# Side-chain replacements in a nanobody against a two component regulator three Y domain-containing protein

The starting design, a nanobody (VHH), lay across several strands and a short helical segment of its target, a two component regulator three Y domain-containing protein. All structures and binding effects described here were computed, and none was measured.

Target sequence (possibly a single domain): MTNEVNWEAAYNDLKSQITFMMEDTRQLLVDNPVKLKINKIVVDKDETFSSLIVDASGDTMMYACYLYHQRSKKELVKTKYQYSNTFVFQLPKGKYFARLFVKNRMTGQKEIDTISFTV

Starting nanobody: QVQLQESGGGLVQAGDSLRLSCTTSGSSFSILWGGWFRQAPGEEREFGASIINDDITDYADSVKGRFTISRDNAKNTVYLQMNSLKAEDTAVYYCAALLVDEGDPEGEYLYWGQGTQVTVSS

Residues are numbered sequentially along each chain, not by an antibody scheme. The target site was rich in basic and aromatic side chains. The binder's CDR1 covered target Phe97, CDR2 met target Arg71 and Lys95, and CDR3 paired two glutamates with target Lys78, Arg99 and Lys110.

## Round 1

Under Ile52Leu and Glu106Asp, the predicted affinity moved downward. In CDR2, Leu52 still rested on target Gln70 and Phe97. In CDR3, Asp106 kept the salt bridge to target Lys110 but lost the hydrogen bond to Tyr81 and the packing against Tyr81 and Phe101, probably because it is one methylene shorter.

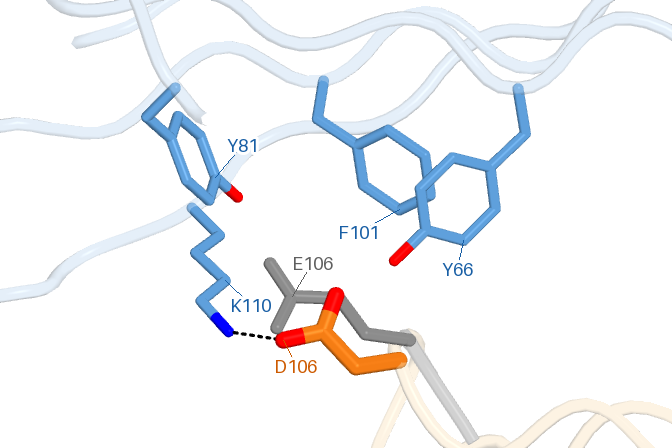
Glu106Asp near target Tyr81, Phe101 and Lys110, with the old side chain gray, the new one orange and target residues blue. In every panel, a dashed line is a polar contact in that particular model; some don't hold up in repeat predictions, and the text doesn't count them.

## Round 2

Due to Asp58Ala and Leu98Met, the modelled interaction was severely undermined. Asp58 in CDR2 had formed salt bridges with target Arg71 and Lys95, and Leu98 in CDR3 had touched target Tyr68. The variant could not be placed reliably, so the lost charge is only a plausible cause.

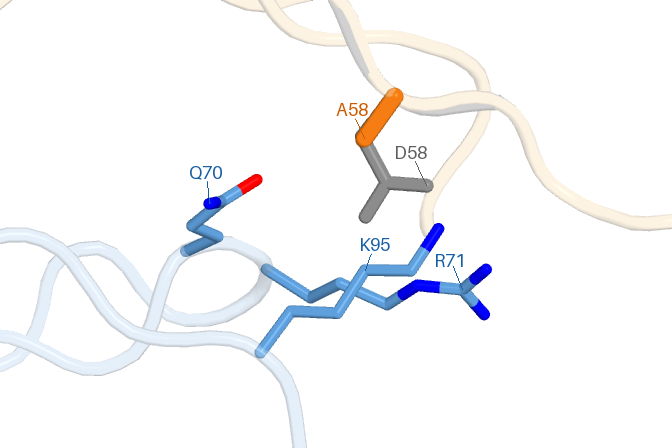
Asp58Ala, overlaid on the earlier pose, near target Gln70, Arg71 and Lys95.

## Round 3

With Asp58Thr and Glu106Trp, the binder was predicted to rank far below the running best. No dependable binding geometry emerged. Both replacements removed carboxylates, presumably leaving target Arg71, Lys95 and Lys110 without their charge partners.

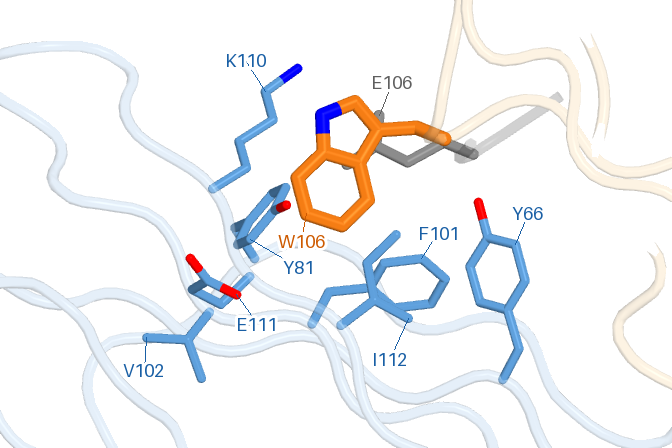
Glu106Trp near target Tyr81, Phe101 and Lys110.

## Round 4

The Asp58Tyr and Glu106Asp variant was dropped, as it was predicted to bind far worse. Its placement was uncertain. Asp106 had been compatible with a defined pose in round 1, which suggests that the bulky, neutral ring at binder position 58 added to the damage.

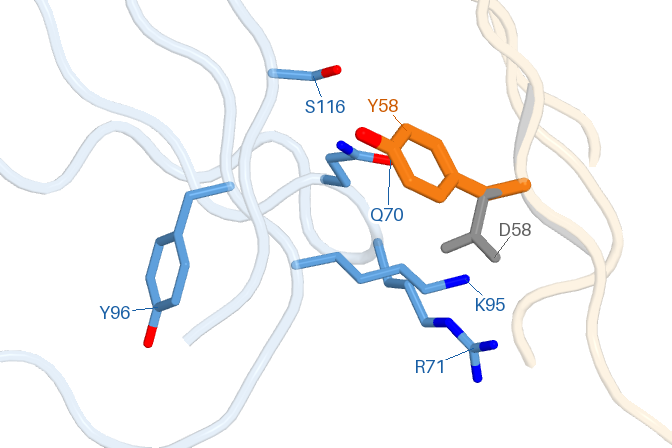
Asp58Tyr, overlaid on the earlier pose, near target Arg71 and Lys95.

## Round 5

Against the target, the Ser50Asp and Ile52Trp variant performed far worse than the running best in the prediction. In CDR2, Ser50 had only grazed target Gln70, while Ile52 had fitted against Gln70 and Phe97. The added charge or bulk may not have been accommodated, but no trustworthy pose was available to show this.

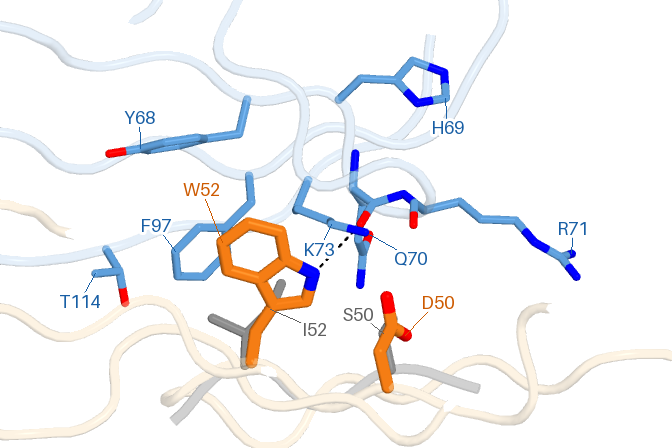
Ile52Trp and Ser50Asp near target Gln70, Arg71 and Phe97.

## Round 6

Under Trp33Tyr and Leu110Ser, the predicted affinity moved sharply upward, and this variant became the running best. In CDR1, Tyr33 preserved tryptophan's hydrogen bond to the target Gln70 backbone and its packing against Lys73 and Phe97, and now also leaned on Gln70. In CDR3, Ser110 replaced nonpolar contact with target Lys73 by a hydrogen bond.

Binder Phe37 also reached target Arg71 and Ser72, and binder Ala96 reached Lys73. The smaller side chains may have allowed a closer fit, although neither replacement was tested alone.

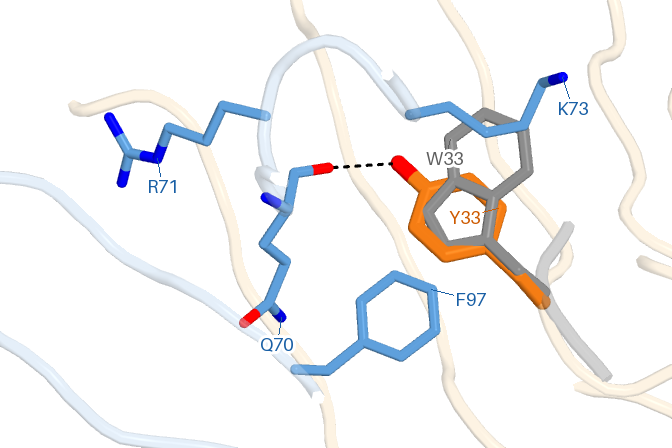
Trp33Tyr near target Gln70, Arg71, Lys73 and Phe97.

## Round 7

Due to Ser50Asn and Asp58Glu, the computed interaction was undermined. Asn50 gained a hydrogen bond to the target Gln70 backbone, while binder Tyr33 switched its own to the Arg71 backbone. Glu58 held target Arg71 but lost Lys95, suggesting that pairing with both depends on length as well as charge.

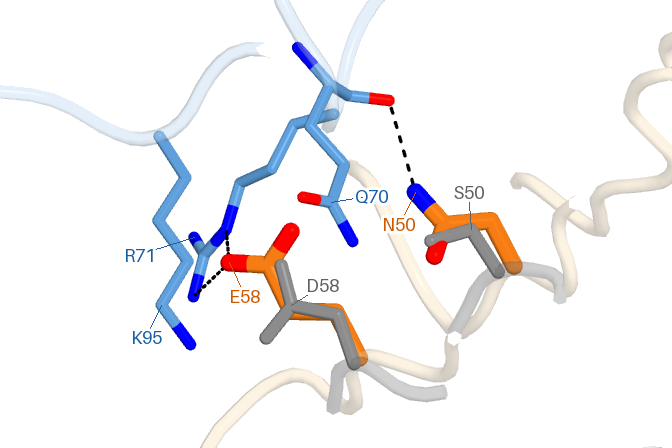
Asp58Glu and Ser50Asn near target Gln70, Arg71 and Lys95.

## Round 8

With Tyr33Glu and Ala96Glu, the binder was expected to rank below the running best. Both glutamates formed salt bridges with target Lys73, but position 33 lost target Gln70 and Phe97, and binder Phe37 lost its helix contacts. Two charges on one lysine apparently did not repay the missing aromatic packing.

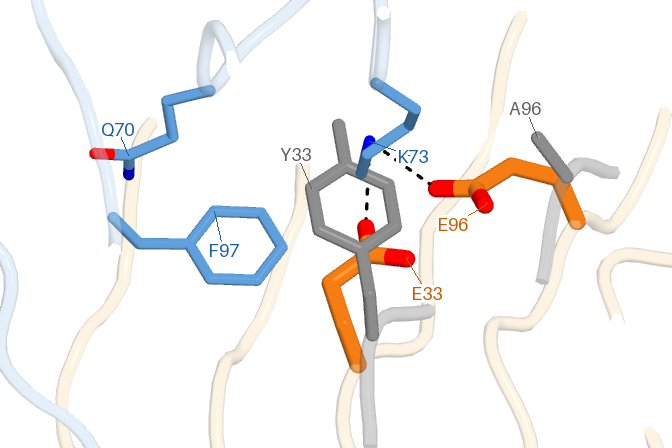
Tyr33Glu and Ala96Glu near target Gln70, Lys73 and Phe97.

## Round 9

The Leu98Ile and Glu108Asp variant was kept as the new running best, being predicted to bind better. In CDR3, Ile98 stayed against target Tyr68 and exchanged contact with Phe97 for Lys73. Asp108 retained the hydrogen bond to target Tyr68 and salt bridges to Lys78 and Arg99, although it left Tyr66 and sat near the like-charged Glu75.

The backbone of binder Glu106 gained a hydrogen bond to target Tyr66. The loop may have seated better, but the two contributions could not be separated.

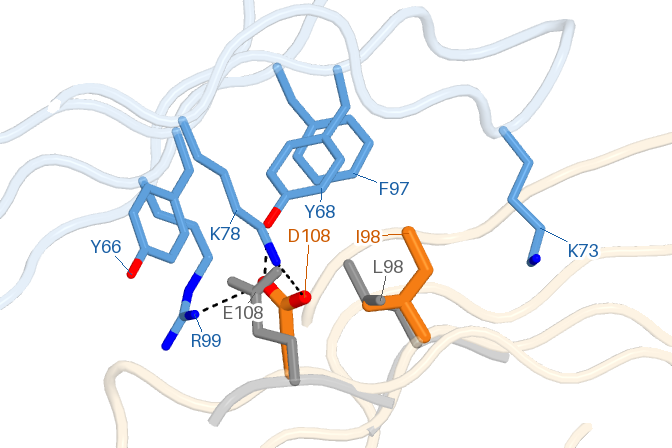
Glu108Asp and Leu98Ile near target Tyr66, Tyr68, Lys73, Lys78 and Arg99.

## Round 10

Against the target, the Ile98Arg and Glu106Tyr variant was computed to perform far worse than the running best. Its pose was unresolved. Arginine may have been repelled by target Lys73, and tyrosine could not reproduce the salt bridge to target Lys110.

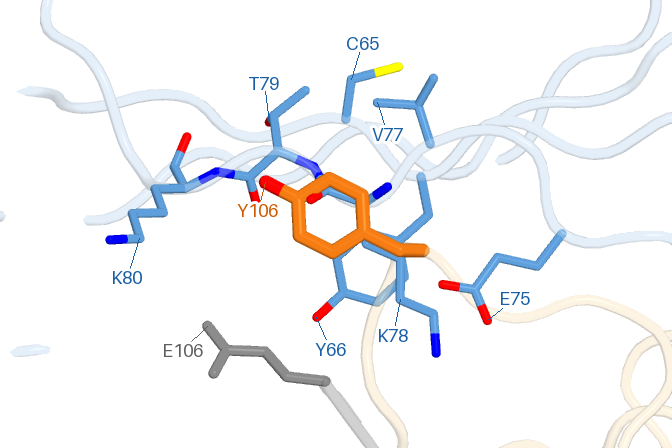
Glu106Tyr, overlaid on the earlier pose, near target Tyr66, Glu75 and Lys78.

## Round 11

Under Tyr33His and Tyr111Pro, the predicted affinity fell steeply. His33 kept the hydrogen bond to target Gln70 but packed only against Phe97. In CDR3, where Tyr111 had merely brushed target Lys73, the Pro111 backbone hydrogen-bonded to it. Binder Ser110 lost its bond to that lysine, and Asp108 its salt bridge to target Arg99. Either the smaller ring or a proline-distorted loop could have been responsible.

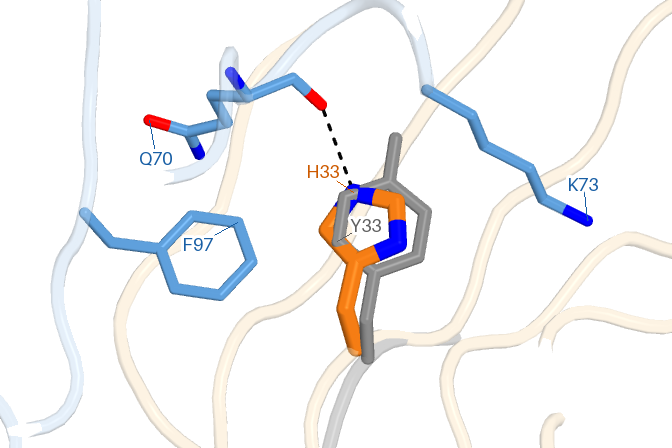
Tyr33His near target Gln70, Lys73 and Phe97.

## Round 12

After Tyr33Phe and Pro105Ala, the modelled interaction was essentially undisturbed, and the running best stood. Phe33 still covered target Lys73 and Phe97 but gave up Gln70. In CDR3, Ala105 kept the backbone hydrogen bond to target Arg99 and lost contact with Ile112. The ring at position 33 therefore seemed to matter more than its hydroxyl.

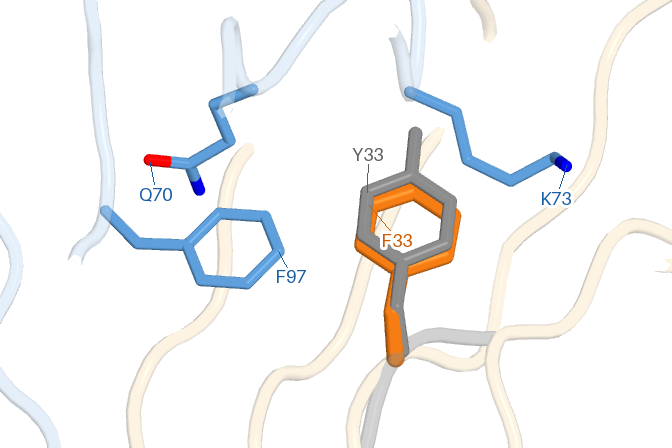
Tyr33Phe near target Gln70, Lys73 and Phe97.

## Round 13

With Tyr33Leu and Glu106Asp, the binder was predicted to rank far below the running best. Leu33 kept its packing partners but not the hydrogen bond to target Gln70. Asp106 again lost target Tyr81 and Phe101, and binder Asp108 lost its salt bridge to target Arg99. The parallel with round 1 implicates the shortened acid, though losing the ring may also have contributed.

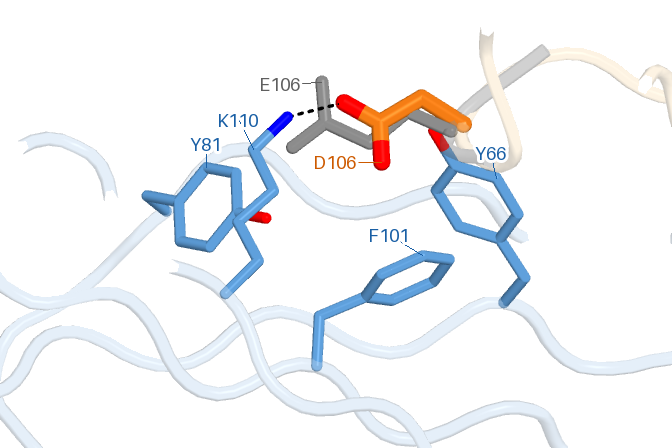
Glu106Asp near target Tyr66, Tyr81, Phe101 and Lys110.

## Round 14

The Ile56Val and Asp108Leu variant brought no clear gain or loss in predicted binding and was not carried forward. In CDR2, the shorter Val56 largely withdrew from target Ser116. Leu108 traded a hydrogen bond and two salt bridges for packing against target Tyr66, Tyr68 and Arg99. That packing, with relief from repulsion by target Glu75, may have balanced the losses.

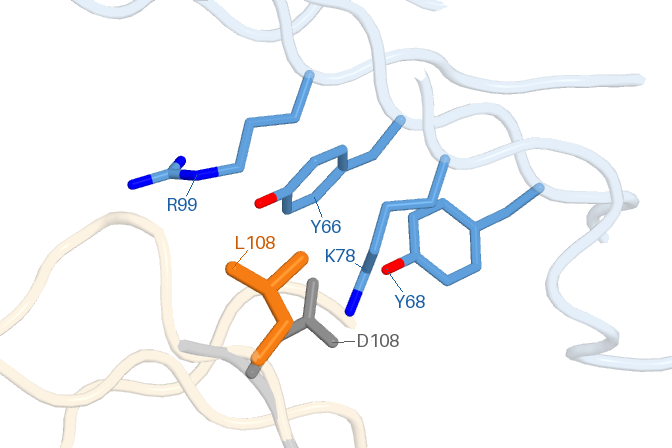
Asp108Leu near target Tyr66, Tyr68, Lys78 and Arg99.

## Round 15

Against the target, the Leu32Tyr and Ile52Gly variant performed far worse than the running best in the model. In CDR1, Tyr32 kept target Phe97 and Arg99 and added a hydrogen bond to Thr114. Gly52, lacking a side chain, lost target Gln70 and Phe97. The resulting gap, or a looser CDR2, probably outweighed the new contacts.

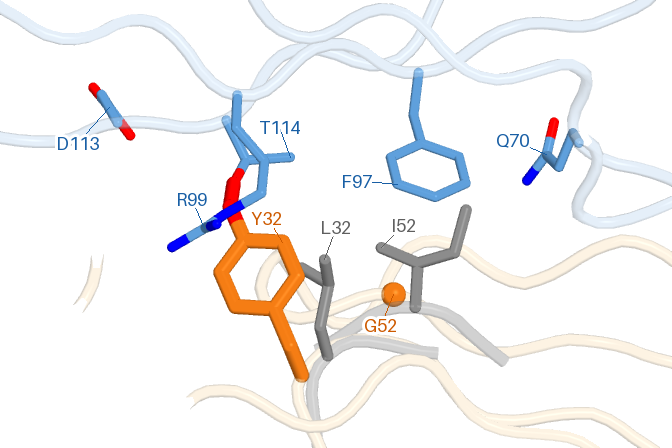
Leu32Tyr and Ile52Gly near target Gln70, Phe97, Arg99 and Thr114.

## Round 16

Under Tyr33Trp and Ser110Asp, the predicted affinity hardly moved, and the running best was retained. Trp33 resumed its original contacts, and Asp110 turned the hydrogen bond with target Lys73 into a salt bridge. A polar residue at binder position 110 may thus explain much of the gain in round 6, unless the salt bridge masked a cost of tryptophan.

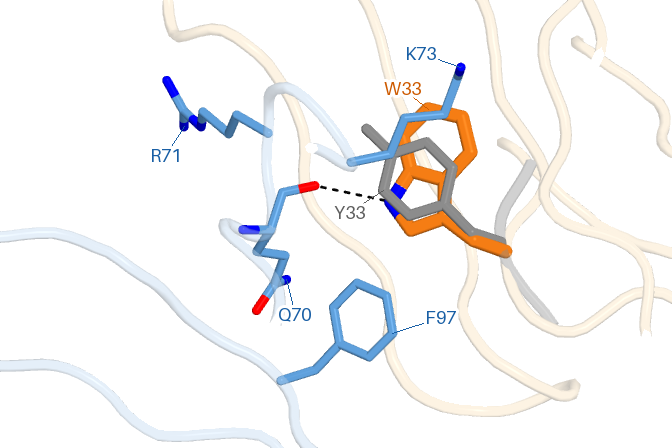
Tyr33Trp near target Gln70, Arg71, Lys73 and Phe97.

## The final design

The best design came from round 9 and carried Trp33Tyr, Leu98Ile, Glu108Asp and Leu110Ser. It was predicted to bind far better than the starting nanobody, with a confidently modelled interface.

Final sequence: QVQLQESGGGLVQAGDSLRLSCTTSGSSFSILYGGWFRQAPGEEREFGASIINDDITDYADSVKGRFTISRDNAKNTVYLQMNSLKAEDTAVYYCAAILVDEGDPEGDYSYWGQGTQVTVSS

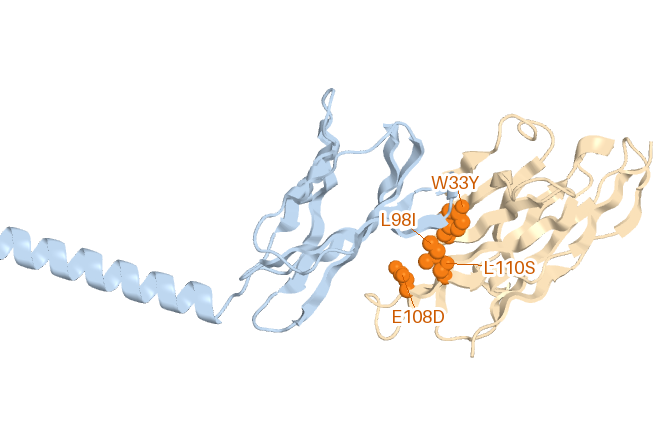
The final complex, with the target pale blue, the binder pale orange and the replaced side chains as orange spheres.

## What this target wants from a binder

Because replacements came in pairs, preferences at single positions remain inferences. The predictions favored acids of particular lengths: aspartate at binder position 58, between target Arg71 and Lys95, and glutamate at 106, reaching target Tyr81, Phe101 and Lys110. They also favored tyrosine, phenylalanine or tryptophan at 33, isoleucine at 52 and 98 against target Phe97 and Tyr68 respectively, and serine or aspartate at 110 facing target Lys73. Binder positions 56, 105 and 108 appeared more tolerant.

The predictions argued against neutralizing or resizing the acids at 58 and 106, placing glycine or tryptophan at 52, introducing arginine at 98, or giving up the aromatic ring at 33 for another salt bridge.